Target, a glutaredoxin domain-containing protein: MGAFFLPATTRRTLKIKLYTTPTCGTCKMAGRRLDSAGADVEIVDLTEHPDLLAELKSRLNKGVSEQIQVPLFEDENDEIFDITGLPGLVARVKQ

Starting design, an 86-residue minibinder: PSVLDMVEELSDFVIEAIENGIDDEEDVSEEEVDELAKDLIKKVKKKQKNAKKIIKKIKKVKKKAKKKGNLSGLKMFIIAVDKLVN

Structure prediction before any mutation:
């Protein structure tokens, strides 16, 4: 069996979906915070994806005419967090 | 992380937003925000073991937001901290 080369770190990169709109300055800041901490951040612009917006409203028990507040974060377990969850997500990413 | 650690990270985030002029176009009443902050401080005094430090952060963010005229950032911070301490 040949020699293995193992990476220096065992940390796994966490994937986080960040739901945004083009006018959300706090969304951009939150994305930079998660990216700087080491997360793989996927930006999802809700104005370009009305099907995803509708699905997200359904998951959050919102009516079709209700507005969703951004930023929203989705982890690999399909759990949704608002801005209150940002410190906890940053901490999880750094682990 | 502790409630205090999370409040400190949120305060740093909101202060950065305020200093960079990030105002997500929310129409925010100064009177409403002042009342929300007062109510939050009362809750923190009652229930949090790090109350003095958390209140100091609330007052710091409030002072910075009013100096820069960014009440939307202050409201976001107050609402988020209220969720963390309850």
């Amino acid at each position: 069996m040949g020699a293995f080369f193992l990476p220096a770190t065992t940390r796994r990169t966490l994937k986080i979906k960040l739901y945004t709109t083009p006018t959300c300055g706090t969304c951009k800041m939150a994305g930079r915070r998660l990216d700087s901490a080491g997360a793989d951040v996927e930006i999802v612009d809700l104005t370009e994806h009305p099907d995803l917006l509708a699905e997200l409203k359904s998951r959050l028990n919102k009516g079709v005419s209700e507005q969703i507040q951004v930023p929203l974060f989705e982890d690999e377990n399909d759990e949704i967090f608002d801005i209150t969850g940002l410190p906890g997500l940053v901490a999880r990413v750094k682990q | 992380p502790s409630v205090l650690d999370m409040v400190e990270e949120l305060s740093d985030f909101v202060i950065e937003a305020i200093e960079n002029g990030i105002d997500d176009e929310e129409d925010v009443s100064e009177e409403e925000v002042d009342e929300l902050a007062k109510d939050l401080i009362k809750k923190v005094k009652k229930k949090q073991k790090n109350a003095k430090k958390i209140i100091k952060k609330i007052k710091k963010v409030k002072k910075k937001a009013k100096k820069k005229g960014n009440l939307s950032g202050l409201k976001m911070f107050i609402i988020a901290v209220d969720k963390l301490v309850n």

The target site is mostly helical, comprising one stretch from Thr23 to Arg33 and another from Asp82 to Ala91. The binder meets it mainly with helix 1, the following loop and helix 4. All structures here, and all gains, losses and ties, are computed rather than measured.

Each round mutates the incumbent, the best design so far. Mutated residues always belong to the binder, and the partners they touch to the target.

## Round 1

Problem: Glu9 rests against Pro87 and Val90, Ile22 against Gly25, Thr26 and Met29, and Ala80 against Thr84. What follows from Glu9 to Gln, Ile22 to Leu and Ala80 to Leu?

Solution: Computed binding goes down sharply, and the starting design remains the incumbent. No reliable pose emerges. Leu80 may crowd Thr84, but the mutations cannot be judged separately.

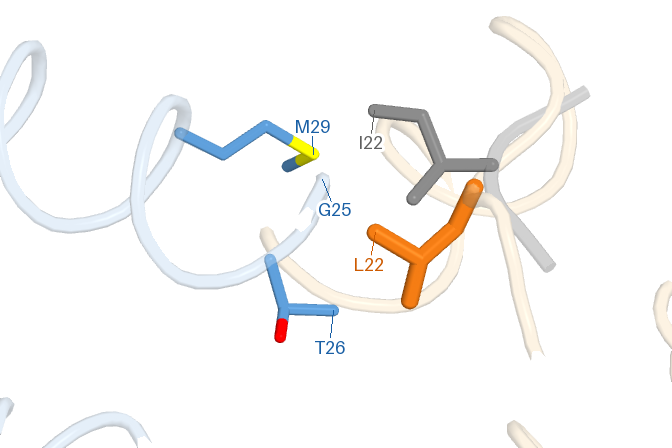
Ile22 to Leu, overlaid on the earlier pose near Gly25, Thr26 and Met29, with old side chains gray, new ones orange and target residues blue throughout. In every panel, a dashed line is a polar contact in that particular model; the text goes by what most predictions agree on, which may be fewer bonds.

## Round 2

Problem: Glu16 touches Met29 and forms a salt bridge with Arg33, Asp24 hydrogen-bonds to Gly25 and Thr26, and Met76 contacts Thr26 and Ile83. How do Glu16 to Ile, Asp24 to Asn and Met76 to Lys fare?

Solution: The variant is predicted to bind far more weakly. Ile16 keeps Met29 but loses the bridge, while Asn24 and Lys76 make no lasting contact. Binder Glu9 picks up Arg33 and binder Asp23 reaches Gly25, apparently too little compensation.

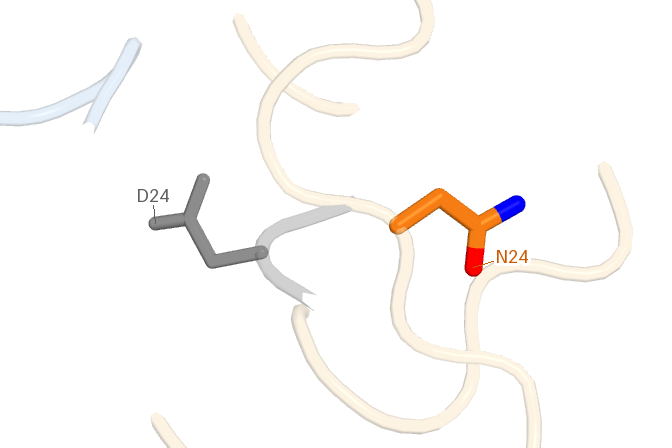
Asp24 to Asn, with the old binder overlaid on the new pose and no target residue near enough to draw.

## Round 3

Problem: Met6 lies against Pro87. What does Met6 to Gln do?

Solution: Predicted affinity is about unchanged, so the incumbent stays. Gln6 also touches Pro87, suggesting that a flexible polar side chain serves equally well.

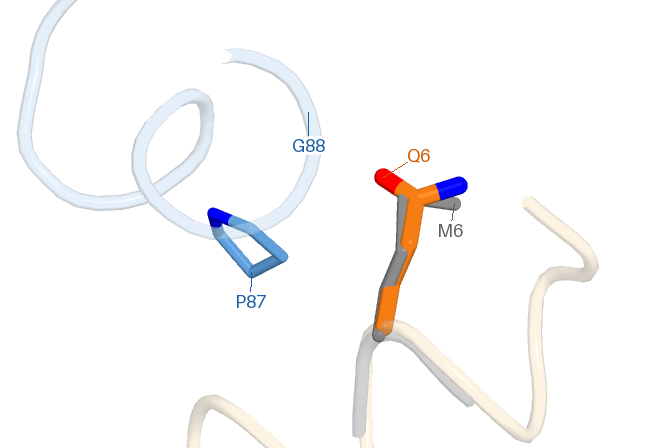
Met6 to Gln beside target Pro87 and Gly88.

## Round 4

Problem: Phe13 nestles among Thr26, Met29, Ala30, Arg33, Ile83 and Leu86, while Ile22 and Asp24 meet Gly25 and Thr26. What about Phe13 to Tyr, Ile22 to Met and Asp24 to Glu?

Solution: By the model, this design is much less likely to bind. Its placement is uncertain. A hydroxyl may suit the largely nonpolar pocket poorly, and the longer Glu24 may misplace its hydrogen bonds.

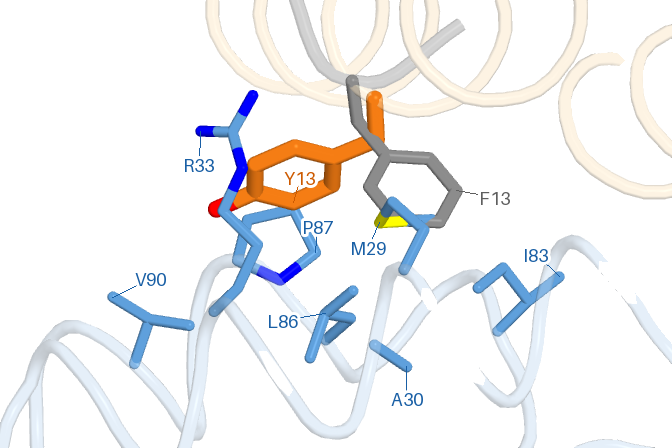
Phe13 to Tyr among target Met29, Ala30, Arg33, Ile83 and Leu86.

## Round 5

Problem: Phe13 fills that pocket, Ile22 touches Met29, and Lys83 forms a salt bridge with Asp82. What if all three change: Phe13 to Leu, Ile22 to Leu and Lys83 to Leu?

Solution: Predicted affinity falls steeply, with no dependable pose. Leucine can neither reproduce a flat ring nor pair with an acid, and either could matter.

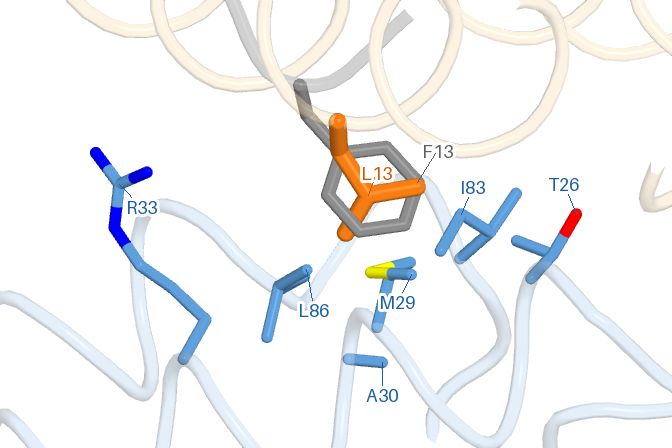
Phe13 to Leu near target Thr26, Met29 and Ile83.

## Round 6

Problem: Pro1 touches Ala91, and Phe13 and Ile22 share Thr26 and Met29. What comes of Pro1 to Asp, Phe13 to Thr and Ile22 to Thr?

Solution: A much weaker binder is expected, one the model cannot place with confidence. Each mutation makes a nonpolar contact more polar, plausibly reducing hydrophobic burial.

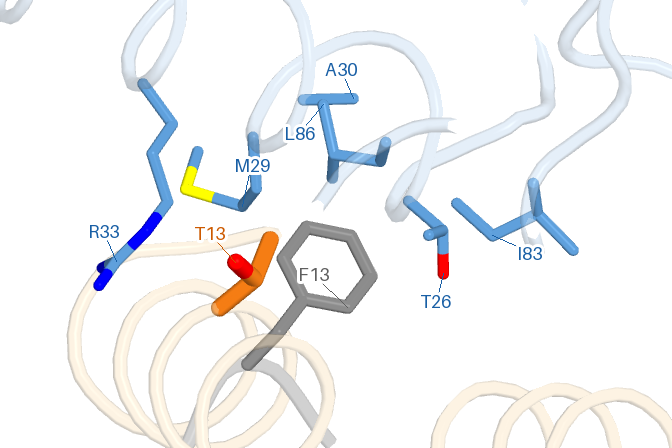
Phe13 to Thr near target Met29, Ala30 and Leu86.

## Round 7

Problem: Glu9 contacts Pro87 and Val90, Phe13 the pocket, and Leu84 the target's Thr84. How does the design take Glu9 to Tyr, Phe13 to Gly and Leu84 to Arg?

Solution: Computed binding goes far down, and no trustworthy complex appears. Glycine would empty the pocket and could loosen helix 1, though it is not tested alone.

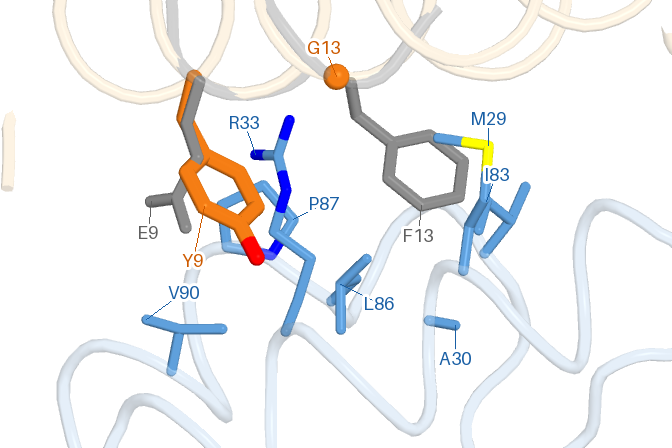
Phe13 to Gly and Glu9 to Tyr, overlaid on the earlier pose near target Met29, Arg33, Pro87 and Val90.

## Round 8

Problem: Along helix 1, Glu9 touches Pro87, Phe13 occupies the pocket and Glu16 pairs with Arg33. What happens with Glu9 to Pro, Phe13 to Tyr and Glu16 to Arg?

Solution: The model finds binding far less likely and settles on no clear pose. Proline tends to break helices, and Arg16 would face a like charge.

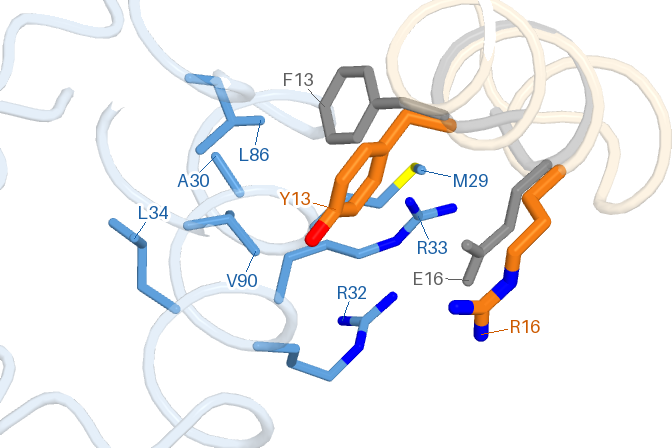
Phe13 to Tyr and Glu16 to Arg, overlaid on the earlier pose near target Met29, Arg32 and Arg33.

## Round 9

Problem: Met6 leans on Pro87. What is the effect of Met6 to Phe?

Solution: This design is predicted to bind much more weakly. Phe6 only grazes Pro87, binder Pro1 loses Ala91 and binder Glu9 loses Val90. The rigid ring probably fits worse than flexible methionine or glutamine.

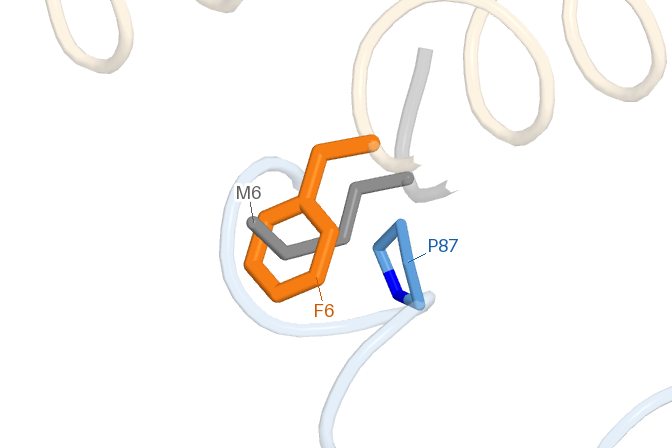
Met6 to Phe beside target Pro87.

## Round 10

Problem: Phe13, Ala17 and Ile22 all touch Met29. Where do Phe13 to Met, Ala17 to Val and Ile22 to Thr lead?

Solution: Predicted affinity falls a long way, leaving the pose unresolved. Reshaping three neighbours together may spoil the fit around Met29.

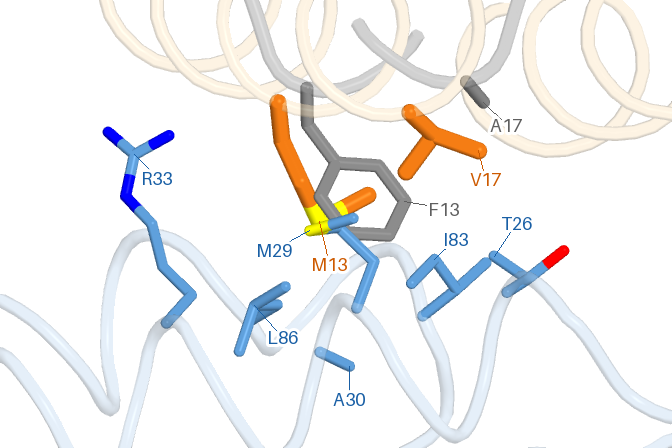
Phe13 to Met and Ala17 to Val near target Thr26, Met29 and Ile83.

## Round 11

Problem: Asp12 brushes Arg33, Glu16 pairs with it, and Lys83 pairs with Asp82. What results from Asp12 to Glu, Glu16 to Asp and Lys83 to Asn?

Solution: The variant is expected to be a far weaker binder, with no credible pose. Both acids keep their charge but change reach, and Asn83 cannot form a salt bridge; any of these could contribute.

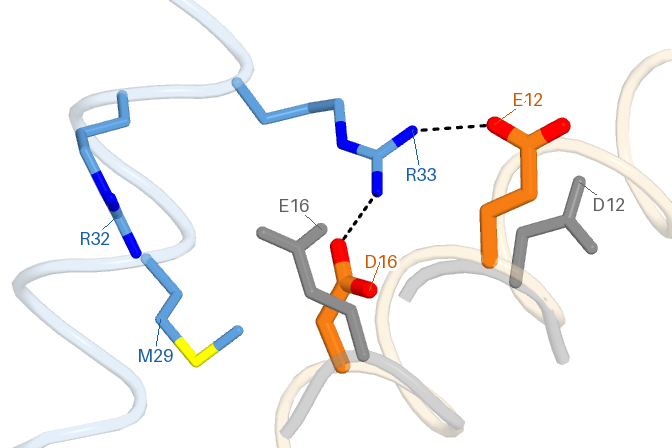
Glu16 to Asp and Asp12 to Glu near target Met29, Arg32 and Arg33.

## Round 12

Problem: Ala17 sits against Met29. What does Ala17 to Phe bring?

Solution: Computed binding goes down heavily. Phe17 touches Thr26 instead, and binder Leu84 loses target Thr84. The ring seems too large for this spot and may shift the binder.

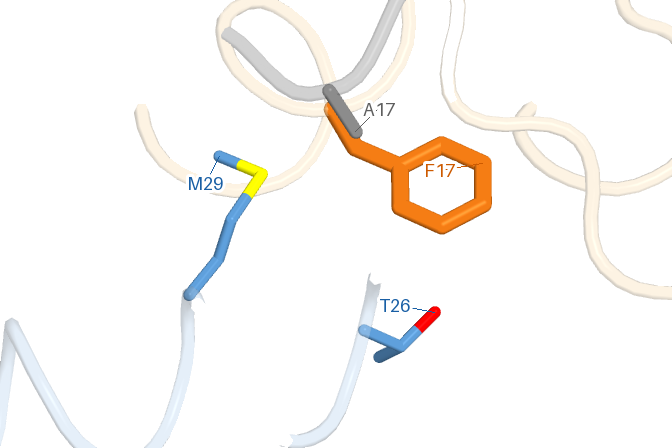
Ala17 to Phe beside target Thr26 and Met29.

## Round 13

Problem: Phe13 holds the pocket, Lys83 pairs with Asp82, and Leu84 touches Thr84. How do Phe13 to Tyr, Lys83 to Asn and Leu84 to Tyr perform?

Solution: Binding is predicted to be much weaker. Tyr13 stays in the pocket and hydrogen-bonds to the Thr26 backbone, as Tyr84 does to that of Thr84. However, Asn83 disengages and binder Asp24 loses its bond to Gly25, losses that may outweigh the new bonds.

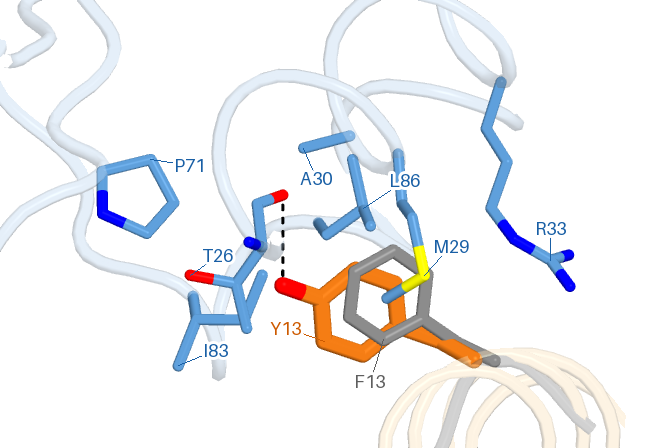
Phe13 to Tyr among target Thr26, Met29, Arg33, Ile83 and Leu86.

## Round 14

Problem: Met6 touches Pro87, Phe13 the pocket, and Glu16 both Met29 and Arg33. What of Met6 to Gln, Phe13 to Leu and Glu16 to Gln?

Solution: By the model, binding becomes much less likely, and the pose is in doubt. Gln6 alone is neutral, so suspicion falls on the lost ring, the lost charge or both.

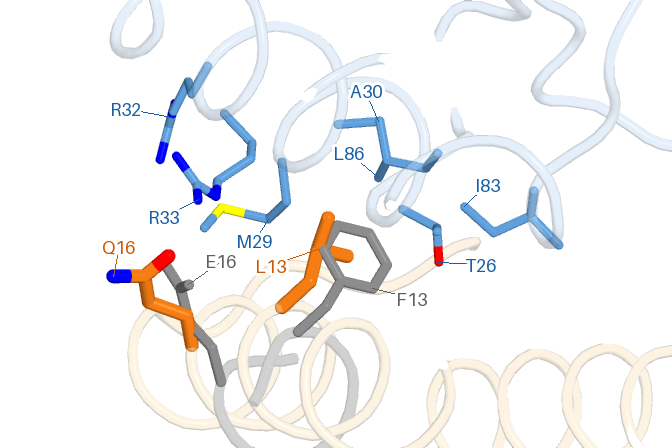
Phe13 to Leu and Glu16 to Gln near target Met29, Arg32 and Arg33.

## Round 15

Problem: Glu9 lies across Pro87 and Val90. How does Glu9 to Ser compare?

Solution: Predicted affinity falls. Ser9 keeps only Pro87, and binder Pro1 and Met6 lose their contacts, although binder Leu10 gains Ile83 and binder Glu25 gains Thr23. A short side chain may let helix 1 shift.

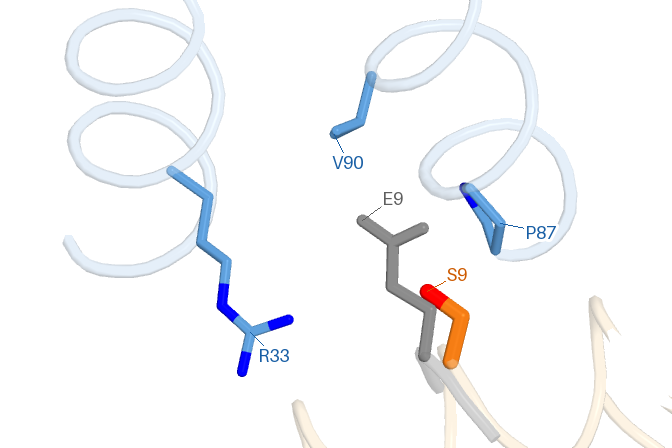
Glu9 to Ser near target Arg33, Pro87 and Val90.

## Round 16

Problem: Gly69, in a loop, has no lasting contact with the target. What does Gly69 to Lys do?

Solution: Computed binding goes up, and this variant becomes the incumbent. Lys69 makes no lasting contact either, so contacts do not explain the gain. Replacing glycine might stiffen the loop.

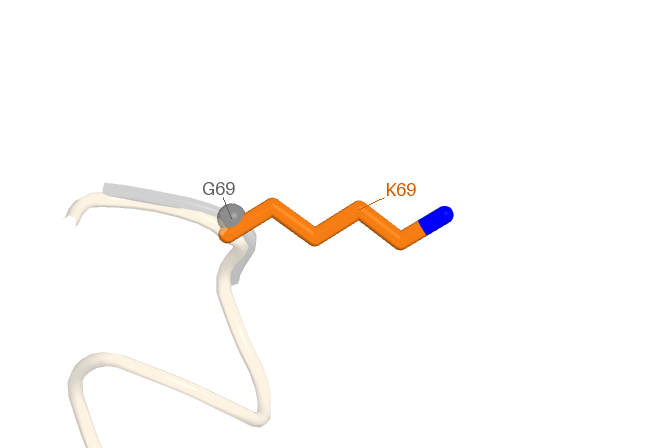
Gly69 to Lys, with no target residue near enough to draw.

## Round 17

Problem: Glu16 touches Met29 and pairs with Arg33. What follows from Glu16 to Asp alone?

Solution: The design is expected to be a weaker binder, so Glu16 stays. Asp16 keeps both partners, but binder Ala17 loses Met29. The shorter acid may hold the bridge at the expense of nearby packing.

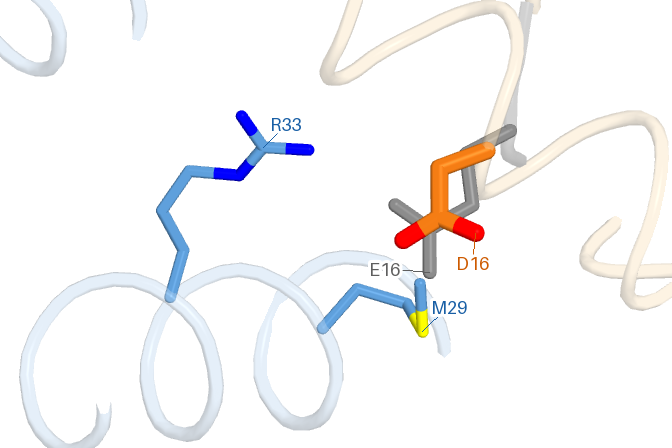
Glu16 to Asp beside target Met29 and Arg33.

## Round 18

Problem: Met6 touches Pro87, Glu31 in helix 2 has no steady partner, and Leu84 touches Thr84. What comes of Met6 to Gln, Glu31 to Asp and Leu84 to Met?

Solution: This variant is predicted to bind more tightly, and all three mutations join Lys69 in the incumbent. Gln6 keeps Pro87, Asp31 still lacks a partner, and Met84 reaches both Thr84 and Pro87. That added reach may help, but no variant isolates it.

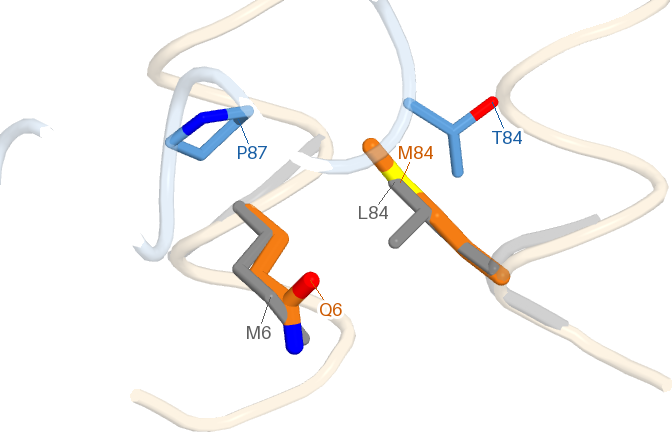
Leu84 to Met and Met6 to Gln beside target Thr84 and Pro87.

## Round 19

Problem: Leu10 skims Ile83 and Pro87, Phe13 fills the pocket, and Lys83 pairs with Asp82. What happens with Leu10 to Thr, Phe13 to Leu and Lys83 to Arg?

Solution: Predicted affinity falls sharply, no firm pose is found, and the incumbent stands. Arg83 preserves the charge, so lost nonpolar bulk at positions 10 and 13 is a plausible cause.

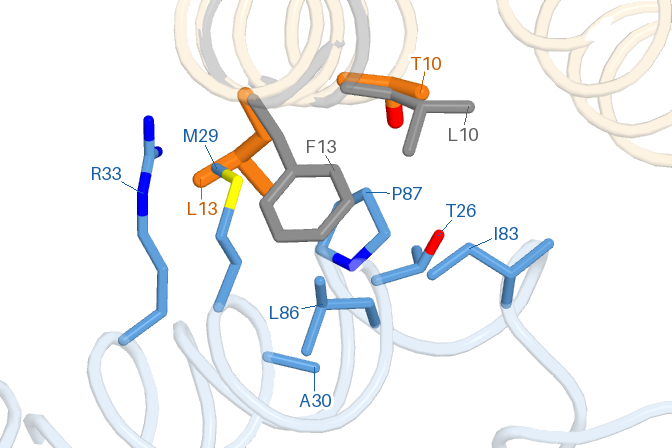
Phe13 to Leu and Leu10 to Thr, overlaid on the earlier pose near target Met29, Ile83 and Pro87.

## What the target wants

The best design carries Met6 to Gln, Glu31 to Asp, Gly69 to Lys and Leu84 to Met, and is predicted to bind more tightly than the start, with a confidently modelled interface.

Final sequence: PSVLDQVEELSDFVIEAIENGIDDEEDVSEDEVDELAKDLIKKVKKKQKNAKKIIKKIKKVKKKAKKKKNLSGLKMFIIAVDKMVN

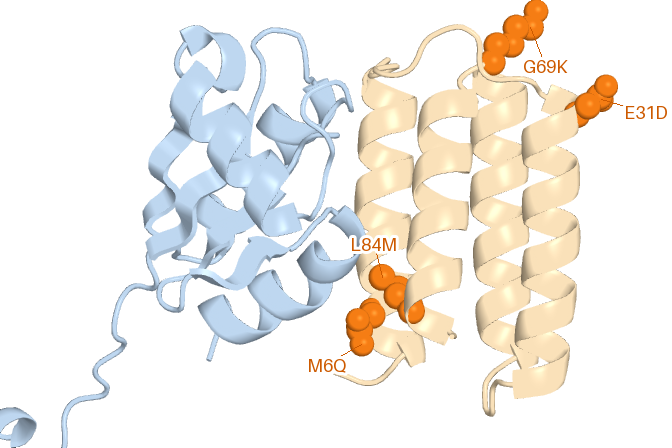
The final complex, with the target pale blue, the binder pale orange and mutated side chains as orange spheres.

The predictions favor keeping binder Phe13 in the pocket lined by target Thr26, Met29, Ala30, Arg33, Ile83 and Leu86. Every variant replacing it fares far worse, although none changes it alone. Around it, they favor a small binder Ala17 and nonpolar Ile22 against target Met29, and long acids at binder positions 9 and 16. In the final model both acids pair with target Arg33, and Glu16 also with Arg32.

The favored design also keeps binder Asp24 hydrogen-bonded to target Gly25 and Thr26, binder Met76 against target Ile83, and binder Lys83 paired with target Asp82, though these are only tested in combination. Flexible side chains at binder positions 6 and 84 suit target Pro87, and Lys69 helps without a lasting contact. The single mutations argue most directly against phenylalanine at binder positions 6 and 17, and against shortening Glu9 or Glu16.